# Reshaping a minibinder against a propanediol utilization protein

Our target is a bacterial propanediol utilization protein, or possibly one domain of it: MANALTIRIETTGVVRSGNSKAGNEYHMCEAFGHLPGIPYPQRFEYYAAKQNEILPAGHYECDITCRVKDDRLWFEVDPRQARRVASPAAAKAPVQAAS

We start from this 94-residue minibinder: GEVVAPYTVNIYEYKDDDTIIVTYEIYDALNDEIDRYTETDSSIEDIKTQLWDKYEAEYPGYLVYALEIPPVKFEDEDYDYIQNQVVYFIIVRQ

Structure prediction before any mutation:
């Protein structure tokens, strides 16, 4: 069967942004990784250099890649390569507070 | 195997001429900061190796995994560079 090494990520749309002293903008974007066997989502931030690299709030799936370094197997996840997915819990329309 | 601990590590490396300073924060499974350190003459790669060694020693007979978010380097006028990386360390009992 095909190797299903993937991780689910939820993004919140919460971003902390700024400019370096040289005037280059940066964006640190909040996300939560759903690690296998860990029931509580693990918070992290990923970097986006431009606004269009900021993932809208939602559910995403990322491929996990691996490499060998110093006789250890390191896994990698790049949220900027994530694909948007529908969560099973979100299959019905979201409840809107203003409706 | 059951997972007994994740640790999220947020590492910053600052280079200023011949000086390198690394700071890192460690978060537990509830996303609470439980440790914070600063080291001189180190690197993100050194910290990752040190922490893997530490967790293997603290959890004998367990399996340690690392899952990395790609590092990012910032250009800055006050530093030659600032580099950041987030790494998860996951501890699994057989």
């Amino acid at each position: 069967m095909a190797n299903a090494l993937t991780i689910r990520i939820e993004t919140t749309g919460v971003v902390r942004s700024g400019n370096s002293k040289a005037g280059n903008e940066y964006h640190m974007c909040e996300a939560f990784g759903h690690l296998p066997g860990i029931p509580y989502p693990q918070r992290f931030e990923y970097y986006a250099a431009k606004q269009n690299e900021i993932l809208p709030a939602g559910h995403y799936e990322c491929d996990i890649t691996c490499r060998v370094k110093d006789d250890r197997l390191w896994f990698e996840v790049d949220p900027r390569q994530a694909r948007r997915v529908a969560s099973p819990a979100a299959a019905k329309a979201p409840v809107q507070a203003a409706s | 195997g059951e997972v007994v601990a994740p640790y999220t590590v947020n590492i910053y490396e600052y280079k200023d001429d011949d000086t390198i300073i690394v700071t890192y924060e460690i978060y537990d499974a509830l996303n609470d900061e439980i440790d914070r350190y600063t080291e001189t003459d180190s690197s993100i790669e050194d910290i990752k190796t040190q922490l893997w060694d530490k967790y293997e020693a603290e959890y004998p007979g367990y399996l340690v995994y690392a899952l990395e978010i790609p590092p990012v380097k910032f250009e800055d006028e006050d530093y030659d560079y600032i580099q950041n990386q987030v790494v998860y360390f996951i501890i699994v009992r057989q």

Let's get our bearings. The binder's fourth strand pairs with the target's backbone at Phe75 and Val77. Its helix faces target Arg72 and Trp74, while its first and sixth strands and a loop meet the target's stretch from Leu35 to Phe44.

Every structure and outcome here comes from a computer prediction, with nothing measured in the lab. We compare each mutant with the parent, meaning the best design so far.

## 1. P6N and L30G

Binder Pro6, in the first strand, rests on target Ile38 and Gln42, and the binder's loop residue Leu30 grazes target Tyr40. The mutant comes out behind in the prediction. Asn6 only brushes Gln42, and Gly30 makes no lasting contact. Lost packing is a plausible cause, though we can't divide the blame between the swaps.

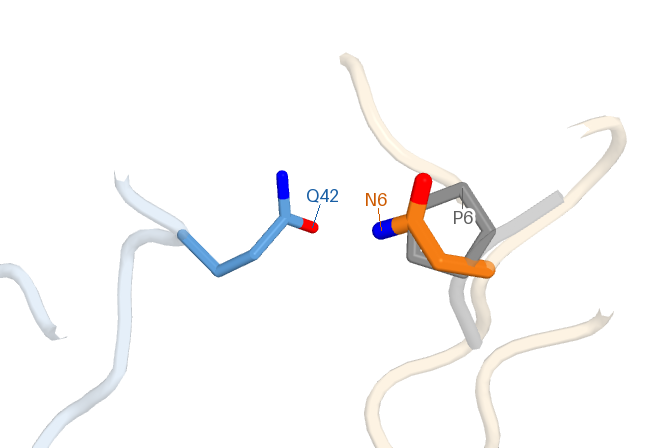
P6N near target Gln42, with the old binder laid onto the new pose, the old side chain gray, the new one orange and the target blue. Each close-up shows one of several predicted models, with close polar atoms joined by dashes; the description keeps to bonds found in a majority of the models.

## 2. P6A

Now binder Pro6, seated on target Ile38 and Gln42, changes alone. The prediction puts this mutant behind. Alanine loses Ile38 and scarcely reaches Gln42, and binder Tyr88 drops its hydrogen bond to the Gln42 backbone. Proline's ring may supply a close fit that also steadies its neighbours.

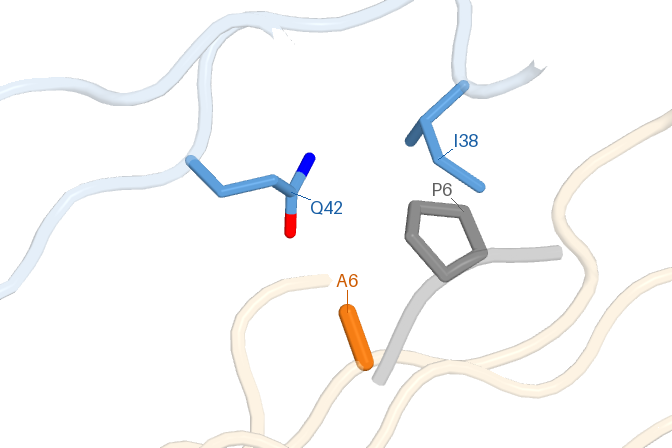
P6A with target Ile38 and Gln42.

## 3. E68R

Binder Glu68, on the pairing strand, forms a salt bridge with target Arg67, touches target Trp74 and lies near the target's negative Glu76. Reversing its charge comes out behind in the prediction. Arg68 keeps the backbone pairing and bridges to Glu76, but puts positive charge beside Arg67. That repulsion may outweigh the new attraction.

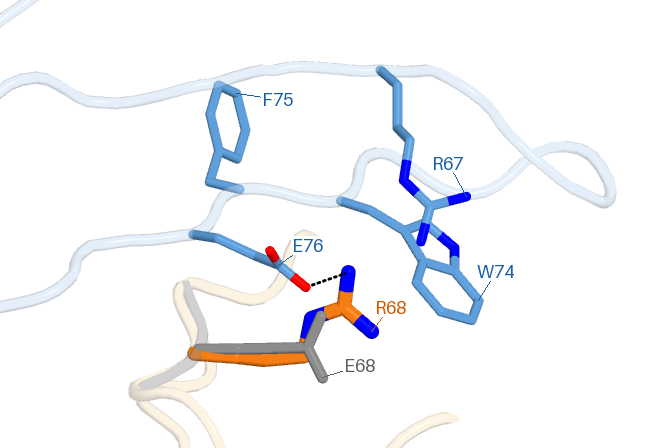
E68R with target Arg67, Trp74, Phe75 and Glu76.

## 4. P6F and D78E

We change binder Pro6, against target Ile38 and Gln42, along with binder Asp78, a loop residue salt-bridged to target Lys21. This mutant lands far behind in the prediction. Phe6 keeps proline's partners and adds target Leu35, but binder Ile90 loses Leu35, and Glu78 loses the bridge. Crowding by the ring or the missing charge pair could be responsible.

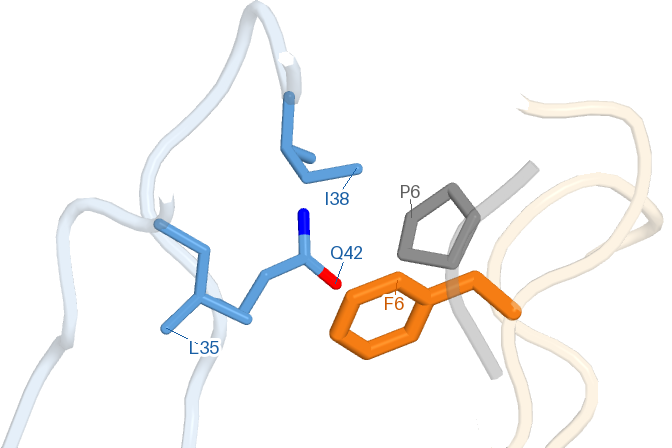
P6F with target Leu35, Ile38 and Gln42.

## 5. N31Y

From a binder loop, Asn31 hydrogen-bonds to the target backbone at Pro41 and Arg43. Tyrosine comes out behind in the prediction. It still leans on Arg43, but those hydrogen bonds are gone. A short amide probably suits this exposed backbone better than a bulky ring.

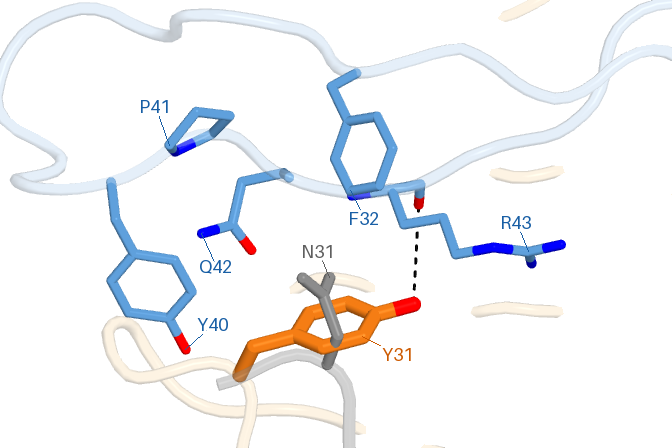
N31Y with target Phe32 and Tyr40 through Arg43.

## 6. A66F and L67I

Both swaps sit on the binder's pairing strand, where Ala66 touches target Trp74, and Leu67 touches target Phe75 and Val77. Together they come out ahead in the prediction, giving us a new parent. The new side chains keep the same partners. Phenylalanine may cover Trp74 better, and isoleucine, branched close to the backbone, tends to favor strands, but we can't credit either alone.

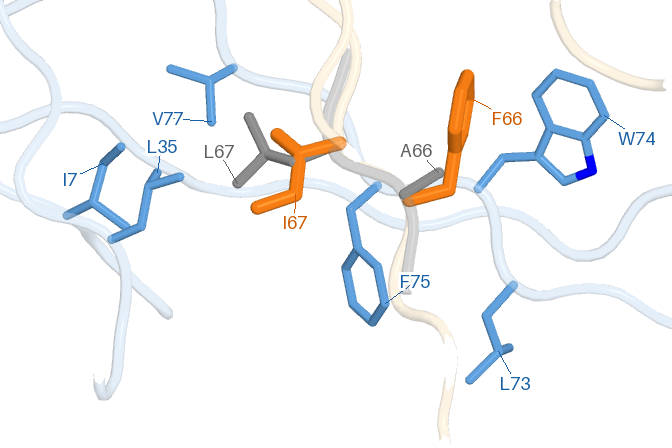
A66F and L67I with target residues including Trp74, Phe75 and Val77.

## 7. E68N

In this parent, binder Glu68 bridges to target Arg67 and lies against target Glu76. Asparagine falls far behind in the prediction. The strand pairing survives, the salt bridge goes, and the shorter side chain bonds to the backbone of target Phe75. The contacts don't explain so large a drop, though asparagine's poor fit to strands may contribute.

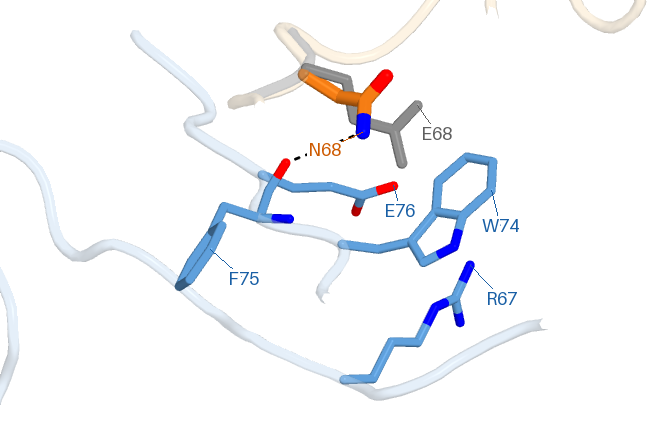
E68N with target Arg67, Trp74, Phe75 and Glu76.

## 8. L30I

Binder Leu30 now rests against target Tyr40. What if we move its branch point? The prediction places this mutant far behind. Ile30 loses Tyr40, and binder Ala29 and Asn31 lose their hydrogen bonds to target Pro41, Gln42 and Arg43. Branching near the backbone may reshape the loop and pull these neighbours out of position.

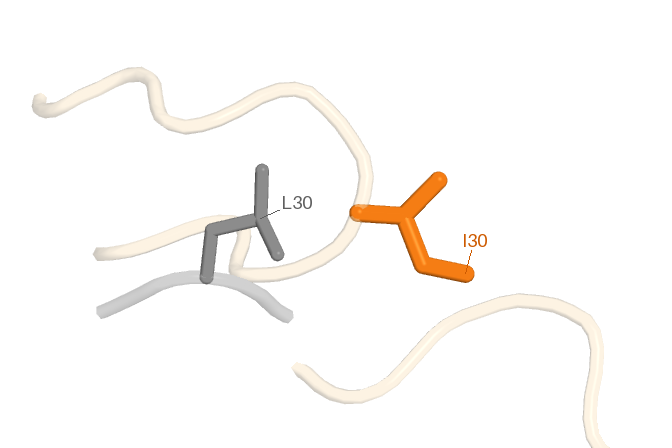
L30I, with the old binder laid onto the new pose and no target residue near enough to draw.

## 9. E56K and I90V

Glu56, on the binder's helix, pairs with target Arg72, while binder Ile90, in the sixth strand, touches target Leu35 and Ile38. The mutant comes out far behind in the prediction. Its placement on the target is too uncertain for us to read contacts. Lysine could repel Arg72, and valine could leave a gap, but these remain guesses.

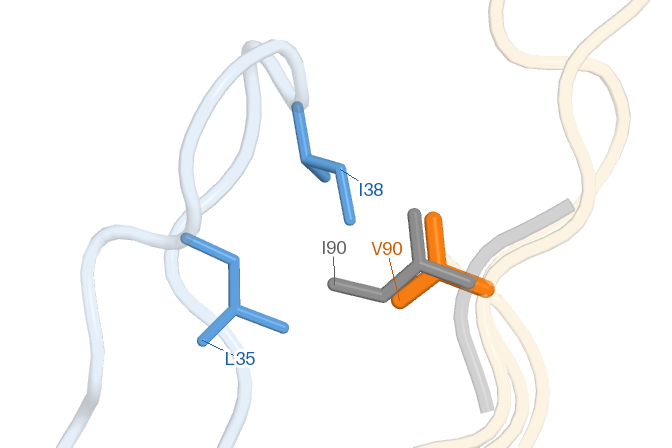
I90V with target Leu35 and Ile38.

## 10. L30F and I90P

Here we replace binder Leu30, against target Tyr40, and binder Ile90, against target Leu35 and Ile38. The pair finishes behind in the prediction. Phe30 still reaches Tyr40, whereas Pro90 has no stable contact. Proline, lacking a backbone NH, often disrupts strands and is the likelier culprit, although this mutant doesn't isolate it.

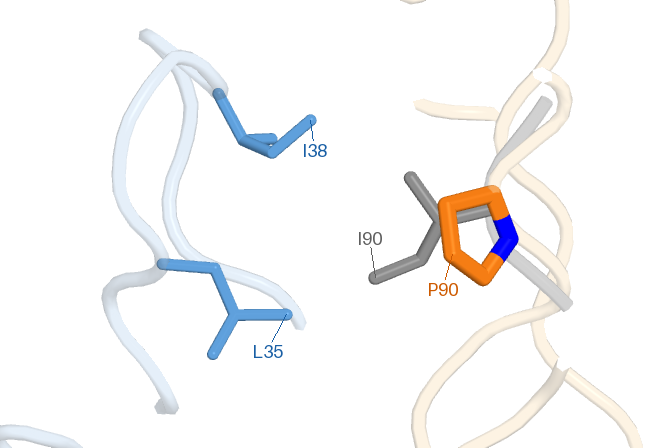
I90P with target Leu35 and Ile38.

## 11. Y88S

Binder Tyr88, also in the sixth strand, lies against target Leu35 and Phe44. Serine comes out behind in the prediction. It only skims Leu35, and contacts gained elsewhere don't compensate. This hydrophobic patch probably needs a large side chain to cover it.

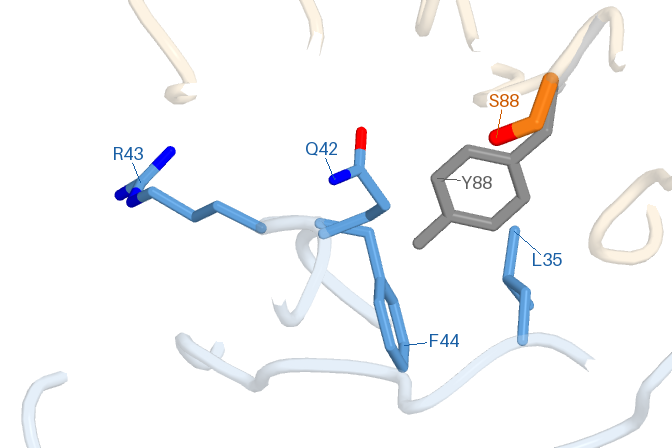
Y88S with target Leu35, Gln42, Arg43 and Phe44.

## 12. L30V

We return to binder Leu30 and its contact with target Tyr40. With valine, the design is behind in the prediction. The Tyr40 contact disappears, as do the hydrogen bonds from binder Ala29 to target Gln42 and from binder Asn31 to target Pro41. Valine branches where isoleucine does, again suggesting that this shape unsettles the loop.

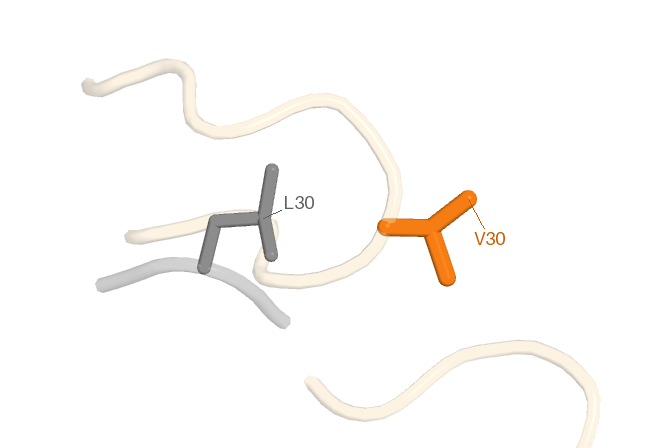
L30V, with the old binder laid onto the new pose and no target residue within drawing range.

## 13. E68Q

Binder Glu68, between target Arg67 and Glu76, becomes an amide of similar length. The mutant comes out about level in the prediction, and we keep the parent. Gln68 retains the backbone pairing and the Glu76 contact without the salt bridge. So the negative charge looks dispensable, and asparagine's trouble more likely lies in its length or backbone preferences.

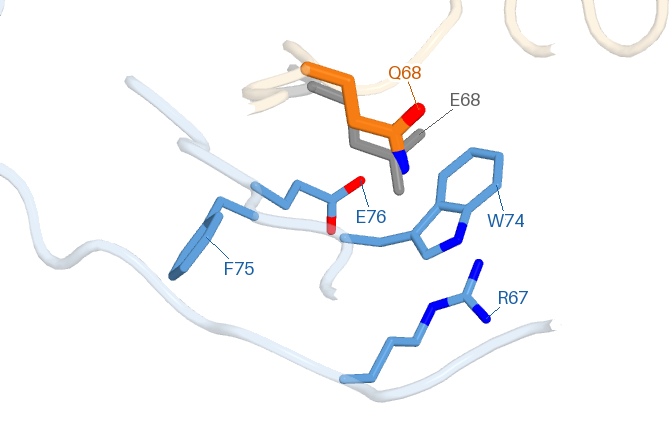
E68Q with target Arg67, Trp74, Phe75 and Glu76.

## 14. N84Q

Asn84, in the binder's sixth strand, just grazes target Met28. Glutamine comes out ahead in the prediction, and we carry it forward. It too only brushes Met28, while binder Glu68 regains contact with target Trp74. The local contacts don't explain the gain; perhaps glutamine sits more comfortably in a strand.

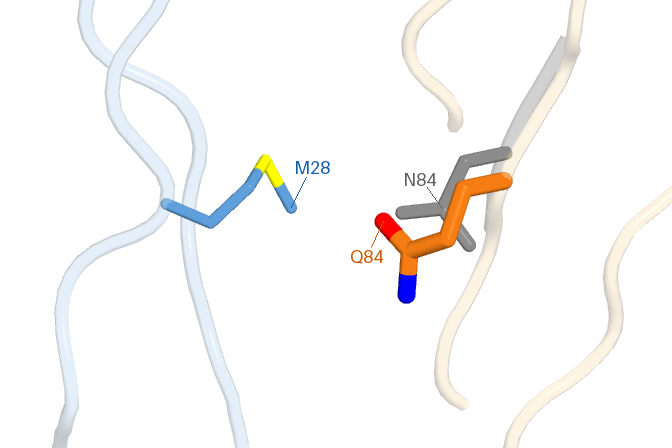
N84Q with target Met28.

## 15. F66K

Binder Phe66 lies on target Trp74 and pairs its backbone with target Phe75. The prediction puts lysine ahead, and this mutant becomes the parent. Lys66 keeps those contacts and extends the pairing to target Leu73. Elsewhere, binder Asn10 and Tyr12 gain hydrogen bonds to target Glu45, while salt bridges to target Arg67 and Lys69 disappear. Lysine's long, positively tipped chain may suit the tryptophan ring, and the longer pairing may help too.

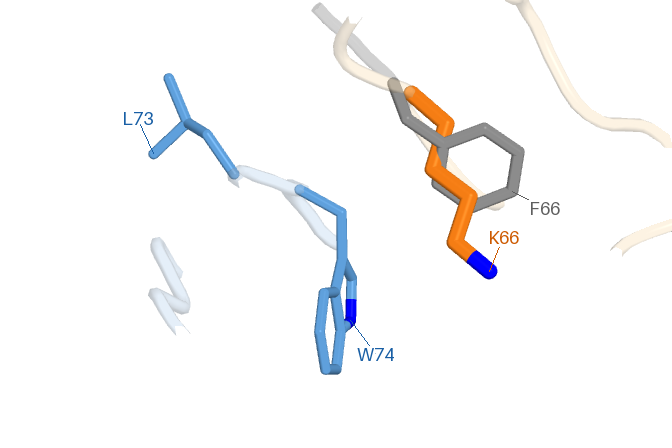
F66K with target Leu73 and Trp74.

## 16. Y88F

Binder Tyr88 now touches target Leu35, Gln42 and Phe44, with its hydroxyl bonded to the Gln42 backbone. Phenylalanine runs roughly even in the prediction, so the parent stays. The ring keeps its partners without that hydrogen bond. Taken with serine, this suggests that the ring does most of the work.

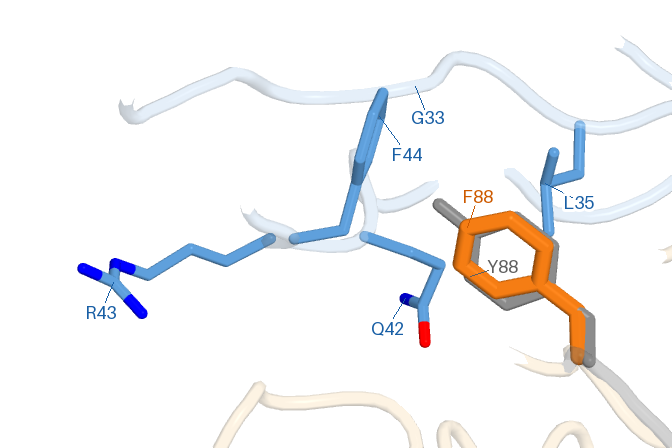
Y88F with target residues including Leu35, Gln42 and Phe44.

## 17. L30E and T49D

Binder Leu30 sits against target Tyr40, while Thr49, on the binder's helix, has no regular target partner. These swaps come out behind in the prediction. Glu30 hardly reaches Tyr40, Asp49 finds no partner, and binder Asn31 loses its packing against target Gln42. Weaker hydrophobic contact may be the cause, but aspartate could also destabilize the helix.

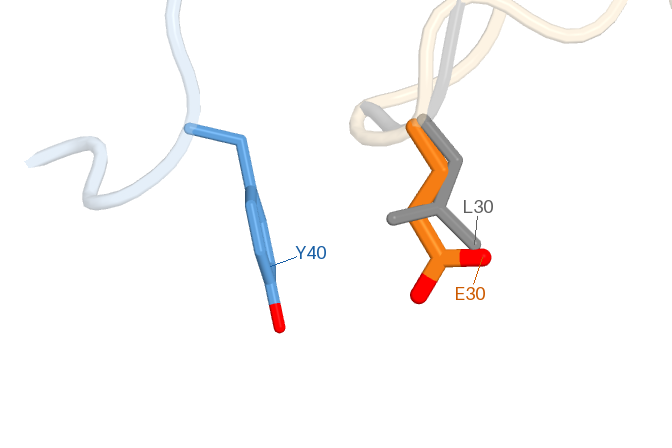
L30E with target Tyr40.

## What this target wants

Our best design is mutant 15, which carries A66K, L67I and N84Q relative to the start: GEVVAPYTVNIYEYKDDDTIIVTYEIYDALNDEIDRYTETDSSIEDIKTQLWDKYEAEYPGYLVYKIEIPPVKFEDEDYDYIQQQVVYFIIVRQ

It comes out far ahead of the starting design in the prediction, with a confidently modelled interface.

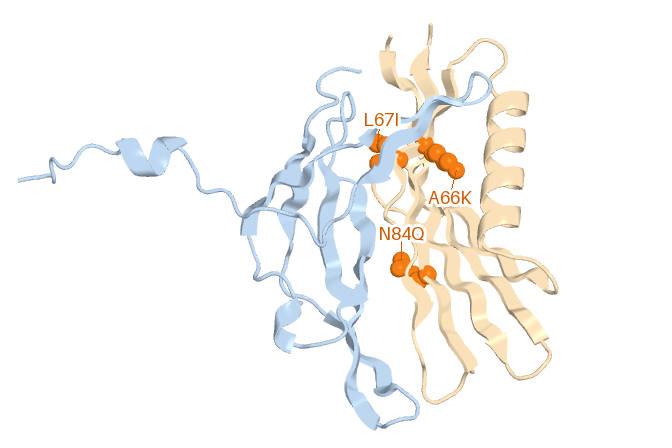
The final complex, with the target pale blue, the binder pale orange and the side chains changed from the start as orange spheres.

So what should you take away? The predictions favor a binder strand paired along target Leu73, Phe75 and Val77. On that strand, they favor lysine at 66 against target Trp74 and a hydrophobic residue at 67, where isoleucine is never tested alone. At binder position 68, glutamate and glutamine do about equally well, while arginine and asparagine fall behind.

Around target Leu35 through Phe44, they favor keeping the binder's compact Pro6, its hydrophobic Leu30, its hydrogen-bonding Asn31 and an aromatic ring at 88. Near target Met28, they prefer glutamine to asparagine at binder position 84. Binder Glu56, Asp78 and Ile90 also look worth keeping, though that evidence comes only from paired swaps.

Finally, the predictions argue against shrinking binder residue 88 to serine, or putting isoleucine or valine at 30, where even a conservative swap costs the neighbouring residues hydrogen bonds to the target.